A valine near the end of a helix lay at the heart of this site on a CBS domain-containing protein from Bacillaceae, offering a nonpolar surface to an 85-residue minibinder. All structures and effects described here were predicted and assessed by computer, not measured.

Target sequence: MKVRDIMSSNIESCSSQDSLQTVASKMKQLNIGALPVVENGQVTGMITDRDVTIRAVADDNANKNVEQVMTHNVVSVSPDASVEEAAQLMAQHQIRRLPVVENGQIVGMVALGDLSVSEKSNEKAGEALTQISQQNIQ

Starting binder: SEEVRRRYAKKFKLVLEAAETRGYSPEDYGRFRDIIESFMRGEISLDEFIEANERLARETSDPDFREMLEIWIRNLRRIKAEAAQ

Structure prediction before any mutation:
């Protein structure tokens, strides 16, 4: 089973030029804690609700935008990767959502919950969830 | 305190919206919001505002919320120090 078979093609994202307020509102509206930062179809970063909150309470943050706050080292997966590979990346990096990237372009998103469709991916999803819970991160 | 409220109104609104998205408990978020809103309405002084946040940081059982409050309190103390000059 491949990532393309279970990924969401409805990609919710933000721009590097968005204000932190725009991102906070979007996260609240969508009930999600992380957004890929996308420019010209390419993932250039990730931003989380923790990033936004910590920067909002710190000094000199009222005029900051996503580019100034986002994580630049983005973990992604190919649509041709197996669901087991996606689960391993989530466990390794302690993340619950992966951008799916093909030829430098974002083509989807896969979440930990999406990995319930195969016996092997269920085992890896269980391992990832256990590891994330034990580390009190995210 | 009126100058602080005016200067930082936009920042405080962002802080409330961002904290709301974090999924803190309704009790923790509600107390945080009420403290900020009381200050913004002029119901408490800057000193009382800082003290209320310090109390919330001591009383919360959520280590992630406490971490956020410690950063926030440090910033509020800086704002107070600058306003005294």
């Amino acid at each position: 089973m491949k990532v393309r078979d279970i990924m969401s093609s409805n990609i919710e994202s933000c721009s590097s030029q968005d204000s932190l307020q725009t991102v906070a509102s979007k996260m609240k509206q969508l009930n999600i804690g992380a957004l890929p930062v996308v420019e010209n179809g390419q993932v250039t970063g990730m931003i989380t609700d923790r990033d936004v909150t910590i920067r909002a309470v710190a000094d000199d943050n009222a005029n900051k935008n996503v580019e100034q706050v986002m994580t630049h080292n983005v973990v992604s997966v190919s649509p041709d990767a197996s669901v087991e590979e996606a689960a391993q990346l989530m466990a390794q990096h302690q993340i619950r959502r992966l951008p799916v990237v093909e030829n430098g372009q974002i083509v989807g998103m896969v979440a930990l919950g999406d990995l319930s469709v195969s016996e092997k991916s269920n085992e890896k999803a269980g391992e990832a969830l256990t590891q994330i819970s034990q580390q009190n991160i995210q | 305190s009126e100058e602080v409220r005016r200067r930082y109104a936009k920042k405080f609104k962002l802080v409330l919206e961002a904290a709301e998205t974090r999924g803190y408990s309704p009790e923790d978020y509600g107390r945080f919001r009420d403290i900020i809103e009381s200050f913004m309405r002029g119901e408490i002084s800057l000193d009382e505002f800082i003290e209320a946040n310090e109390r919330l940081a001591r009383e919360t059982s959520d280590p992630d919320f406490r971490e956020m409050l410690e950063i926030w309190i440090r910033n509020l103390r800086r704002i107070k120090a600058e306003a005294a000059q």

The binder used its first and fourth helices. Its V15, M68, I71 and W72 gathered around target V57, while its E20, R22 and E67 formed salt bridges with target K28, D49 and R50, respectively.

The first design, A18→V, enlarged a first-helix alanine resting against target V52 and T53. Predicted affinity was essentially unchanged, and alanine stayed. Valine also reached target A24, but binder E17 lost its hydrogen bond to target S25, perhaps cancelling any gain.

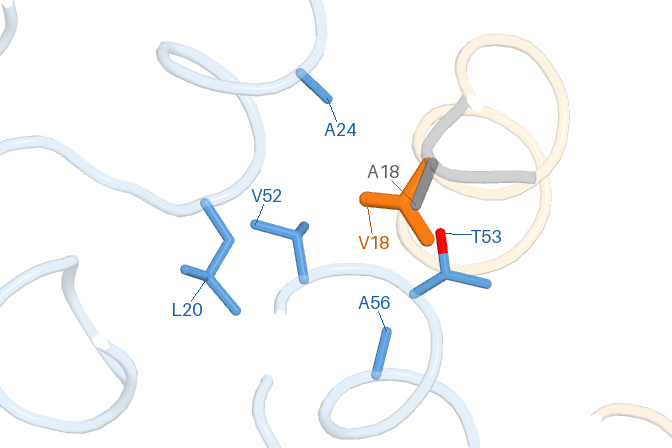
A18→V beside target A24, V52 and T53, with the old side chain gray, the new one orange and target residues blue. Each close-up shows one of several predicted models, with close polar atoms joined by dashes; only those that persist from model to model count as bonds in the text.

E17→Q neutralized a glutamate that hydrogen-bonded to target Q21 and S25 and touched A24. The modelled interface fared about the same, so the starting design remained best. Glutamine kept only the bond to target S25, suggesting that the charge mattered little.

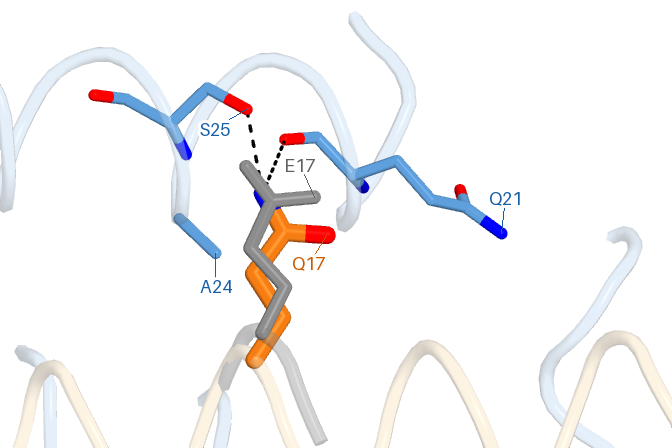
E17→Q with target Q21, A24 and S25.

E20→K and T21→V changed two residues lying against target K28. Predicted affinity held roughly level, and neither was adopted. The salt bridge gave way to neighbouring positive charges, while valine added contact with target M27, possibly in compensation.

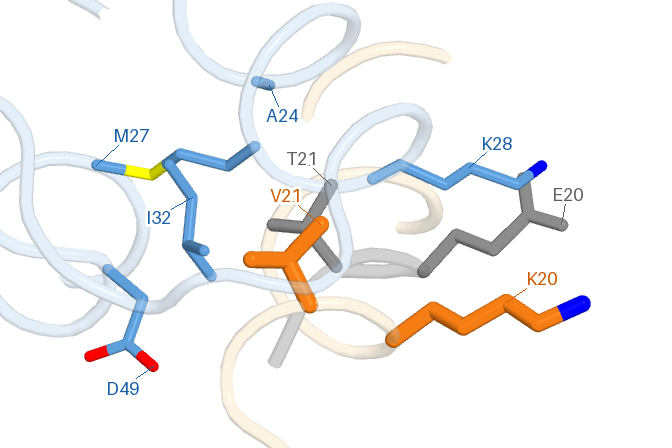
E20→K and T21→V near target M27 and K28.

E17→Q returned, opposite target Q21, A24 and S25, alongside E82→R at a fourth-helix position without steady target contact. Predicted affinity rose, making this the best design so far. R82 formed a salt bridge with target D60, and binder N75 traded its hydrogen bond to the target's V57 backbone for bonds to D60 and the A58 backbone. Since E17→Q alone had been neutral, the arginine probably supplied the gain.

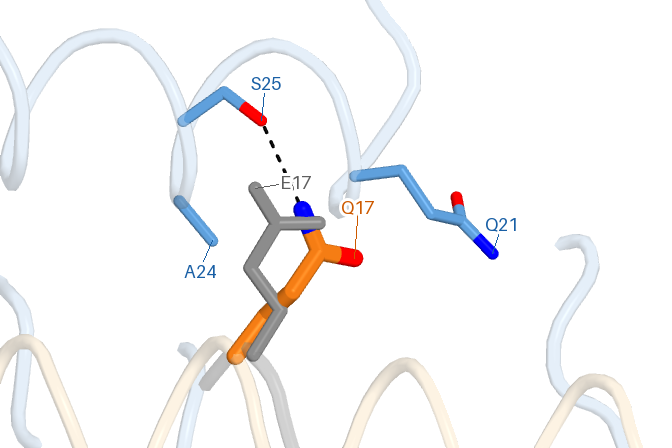
E17→Q in the paired design, facing target Q21, A24 and S25.

On that background, L14→R replaced a leucine nestled among target L20, Q21, A56 and A62, and T21→G removed a side chain touching target M27. The pair was predicted to weaken binding greatly and was dropped. No reliable binding arrangement emerged. A charge in a largely nonpolar hollow or a flexible glycine within the helix could have been responsible.

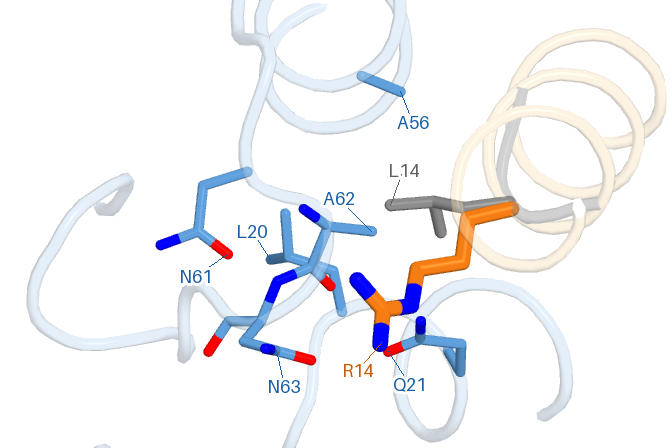
L14→R, laid onto the earlier pose, among target L20, Q21, A56 and A62.

Y8→F altered a tyrosine grazing target D60, and V15→F a valine seated against target A56 and V57. Predicted affinity fell steeply, and both were discarded. The binder could not be placed with confidence; a ring may have been too large for the space at position 15.

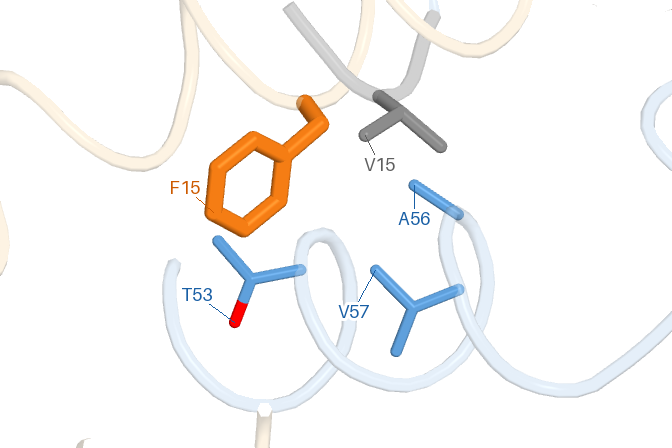
V15→F with target T53, A56 and V57.

R22→F replaced the arginine that paired with target D49 and lay along R50 and T53, while M68→F changed a contact with target V57. The modelled interface deteriorated badly, and neither mutation survived. With no dependable pose to inspect, the lost charge and the added bulk were both plausible causes.

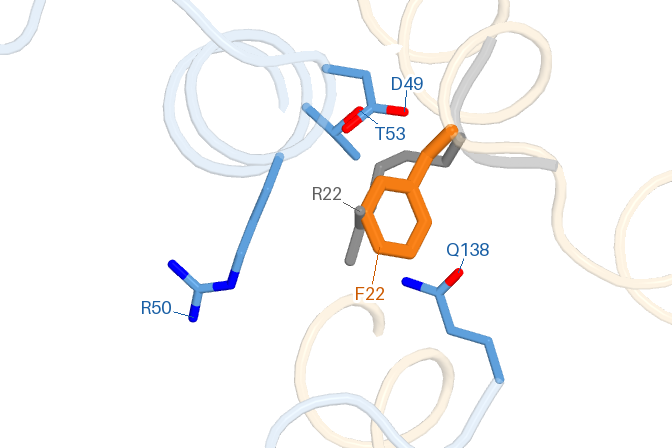
R22→F, superimposed on the earlier pose, near target D49, R50 and T53.

K11→M replaced a lysine that hydrogen-bonded to the target backbone at A56 and D59, and T21→L enlarged the threonine beside target M27. Predicted affinity was lower, so both were set aside. Leucine spread across target A24, M27, K28 and D49, but methionine only kept the lysine's contact with target D60. The lost hydrogen bonds may have outweighed the extra packing.

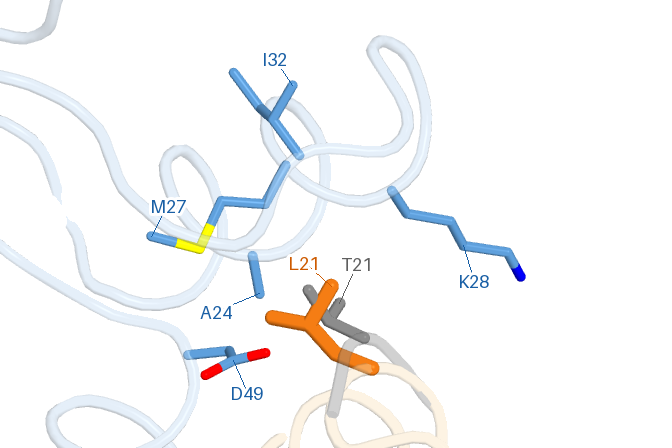
T21→L among target A24, M27, K28 and D49.

L14→K and R22→A changed the leucine between target L20 and A56 and the arginine paired with target D49. They were expected to reduce affinity sharply and were rejected. The binder's placement became uncertain, plausibly because a nonpolar contact gained a charge while a salt bridge lost one.

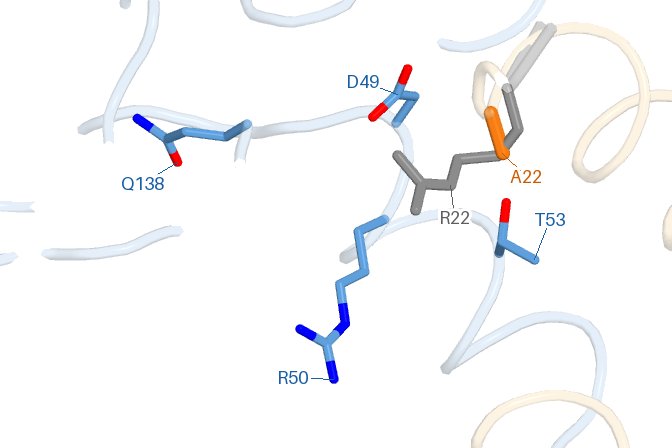
R22→A opposite target D49, R50 and T53.

W72→F trimmed a fourth-helix ring lying against target V57. The modelled interface improved, and this became the best design so far. Phenylalanine preserved the contact, and binder K11 gained a hydrogen bond to the backbone of that same valine. The smaller ring may have let the helices settle more closely around it.

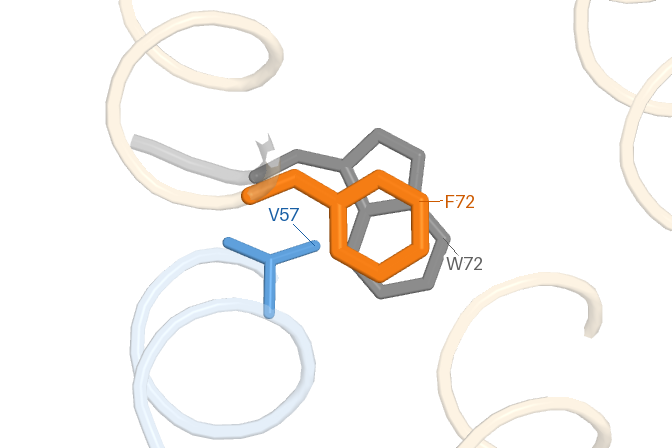
W72→F against target V57.

Next, F72→L changed that contact with target V57 again, and R22→L replaced the partner of target D49. Predicted affinity was far lower, so F72 and R22 stayed. Both leucines still packed against the target, but the salt bridge vanished, as did binder Q17's hydrogen bond to target S25. Nonpolar contact apparently could not replace charge pairing, although losing the ring may also have mattered.

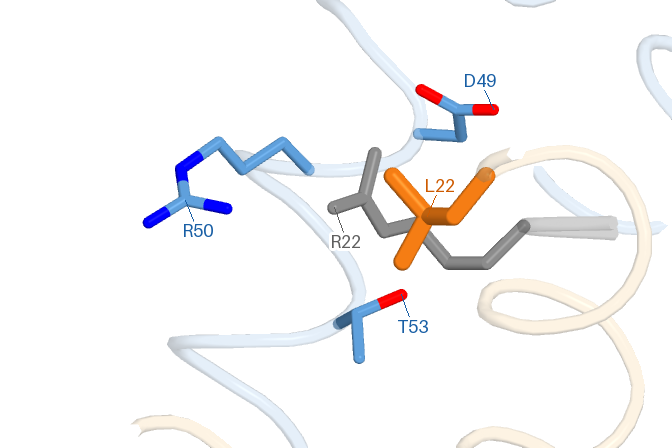
R22→L with target D49, R50 and T53.

L14→P substituted the leucine touching target L20, Q21, A56 and A62. Predicted affinity fell heavily, and leucine was retained. The binder shifted, proline reached only target L20 and Q21, and binder K11 lost its bonds to the target backbone at A56 and V57. Proline, which lacks a backbone amide hydrogen, probably distorted the helix.

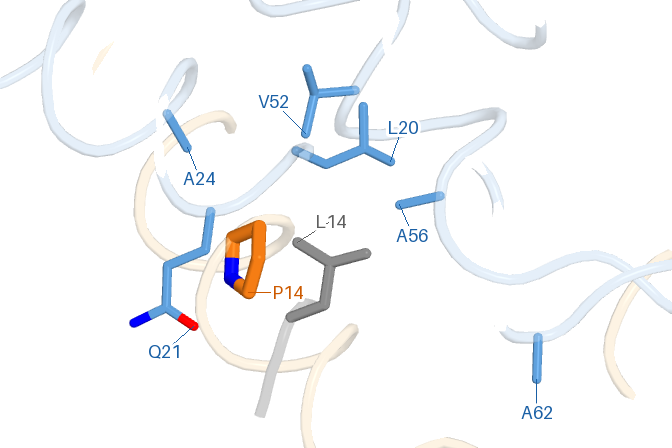
L14→P near target L20, Q21, A56 and A62.

R22→F was then tried alone, at the position facing target D49, R50 and T53. It was predicted to weaken binding severely and was not kept. The ring still touched target D49 and R50 but could form no salt bridge, which pointed to the value of arginine's charge, even beside the target's positive R50.

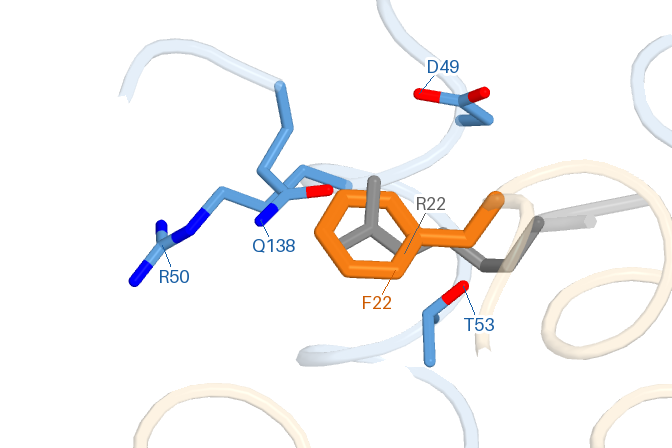
The single mutation R22→F beside target D49, R50 and T53.

A19→L enlarged an alanine that only brushed target T53. The modelled interface deteriorated markedly, leaving alanine in place. Leucine made no better contact, binder M68 moved from target V57 to T53, and binder K11 lost its bond to target V57. The extra bulk seemed to disturb neighbouring side chains.

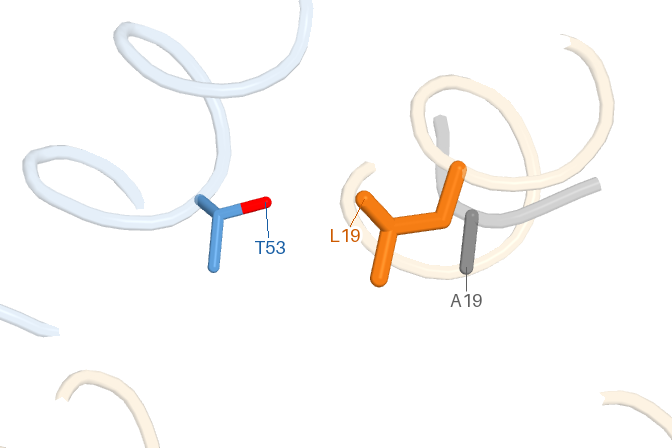
A19→L near target T53, with the old binder laid onto the new pose.

Q17→F replaced a glutamine hydrogen-bonded to target S25 and the Q21 backbone, while M68→F again altered a neighbour of target V57. Predicted affinity was much lower, and the pair was abandoned. No trustworthy pose was found, so neither ring could be singled out.

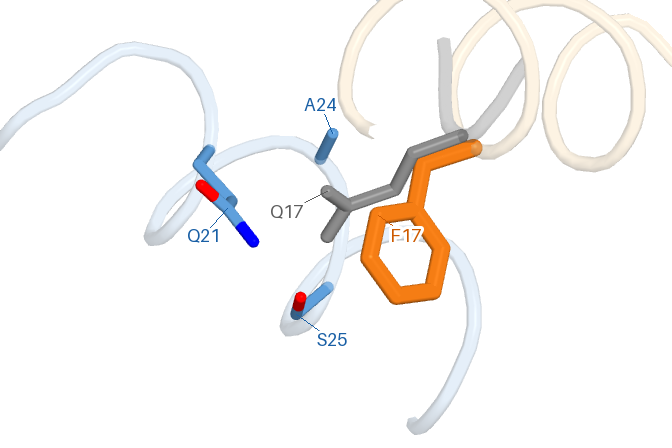
Q17→F facing target Q21, A24 and S25.

E20→P exchanged the glutamate paired with target K28. It was expected to reduce affinity drastically and went no further. The complex had no well-defined arrangement. Because an earlier design had tolerated lysine here, disruption of the helix was a likelier cause than the missing salt bridge.

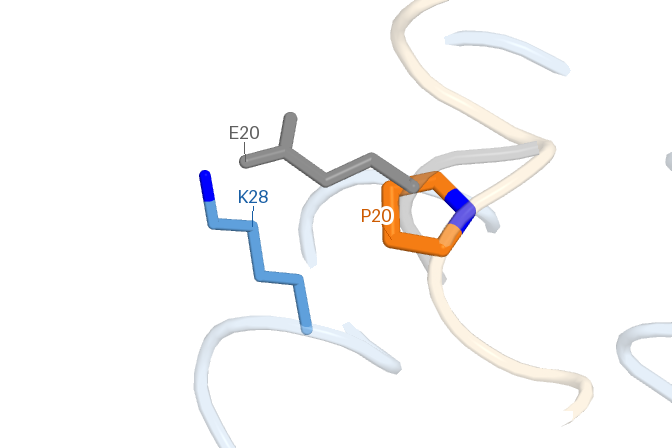
E20→P, placed on the earlier pose, beside target K28.

A18→Q enlarged the alanine against target V52 and T53, and T21→Y the threonine against target K28. Predicted affinity fell, and neither was carried forward. Glutamine hydrogen-bonded to target T53 and the D49 backbone, and tyrosine to the target backbone at M27 and I32. However, binder L14, Q17 and E20 each lost an interaction, suggesting that the larger residues were accommodated at their neighbours' expense.

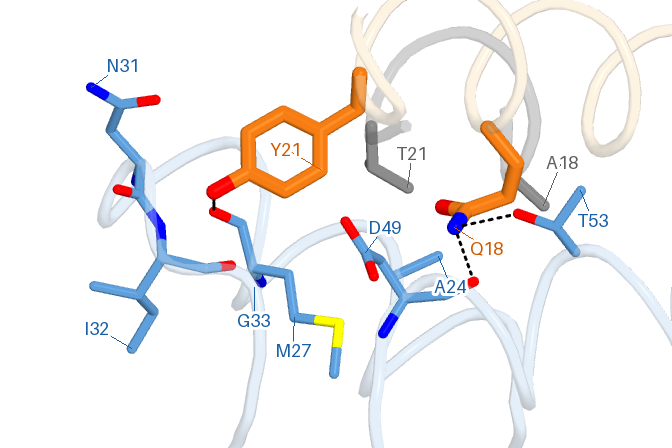
A18→Q and T21→Y among target M27, I32, D49 and T53.

E20→W and R22→E changed the salt-bridge partners of target K28 and D49. The modelled interface deteriorated greatly, and both were rejected. The pose was unresolved, but neither bridge could have persisted, and glutamate would probably have repelled target D49.

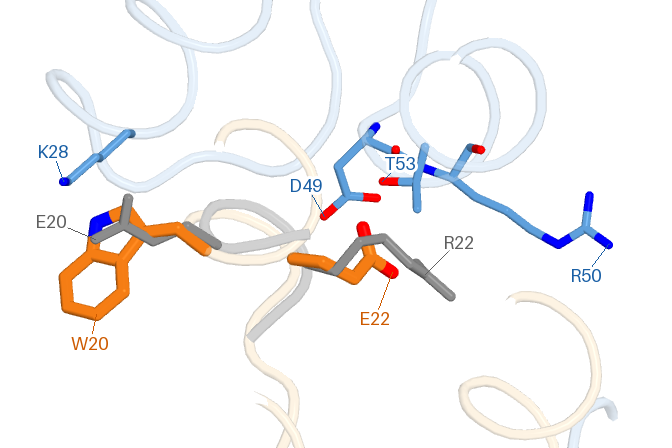
E20→W and R22→E, overlaid on the earlier pose, near target K28, D49 and R50.

Y8→H changed the ring resting on target D60, and T21→A shortened the threonine against target K28. Predicted affinity was higher, and both were kept. Histidine added a hydrogen bond to the target's D60 backbone, alanine still touched target K28, and binder K11 reached target N61. The new bond, alanine's preference for helices, or both may have helped.

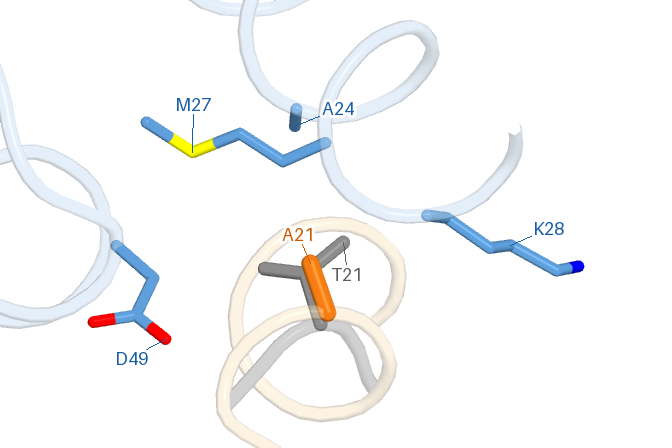
T21→A with target A24, M27, K28 and D49.

This design was the best overall, combining Y8→H, E17→Q, T21→A, W72→F and E82→R. Its interface was modelled with confidence, and its predicted affinity was far higher than at the start.

Final binder: SEEVRRRHAKKFKLVLQAAEARGYSPEDYGRFRDIIESFMRGEISLDEFIEANERLARETSDPDFREMLEIFIRNLRRIKARAAQ

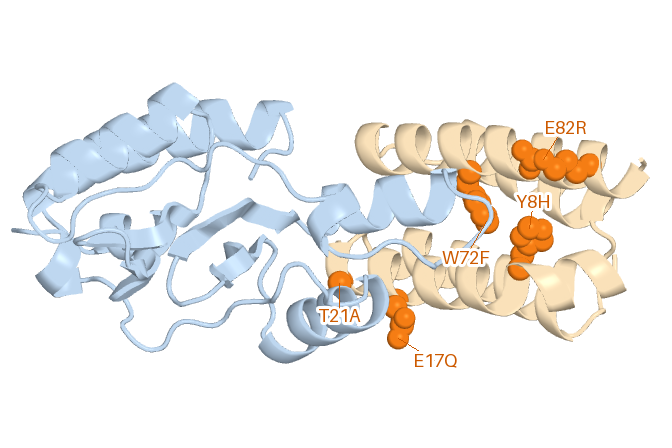
The final complex, with the target pale blue, the binder pale orange and side chains that differ from the start as orange spheres.

For this target, the predictions favored a close nonpolar fit around its V57, supplied by binder V15, M68, I71 and F72, with phenylalanine preferred to tryptophan. They also favored leucine at binder position 14, between target L20 and A56, and arginine at 22, paired with target D49. The target's stretch from A56 to D60 suited hydrogen-bond donors and positive charges, provided by binder H8, K11, N75, R78 and R82. Binder E20 and E67 supplied further salt bridges, although the former appeared dispensable.

Small residues were favored at binder positions 18, 19 and 21, where bulky ones never came with higher predicted affinity, even when they added contacts. The predictions argued against proline in the first helix and against replacing R22. Less conclusively, since these changes came only in pairs, they also disfavored positive charge at 14 and phenylalanine at 15, 17 or 68.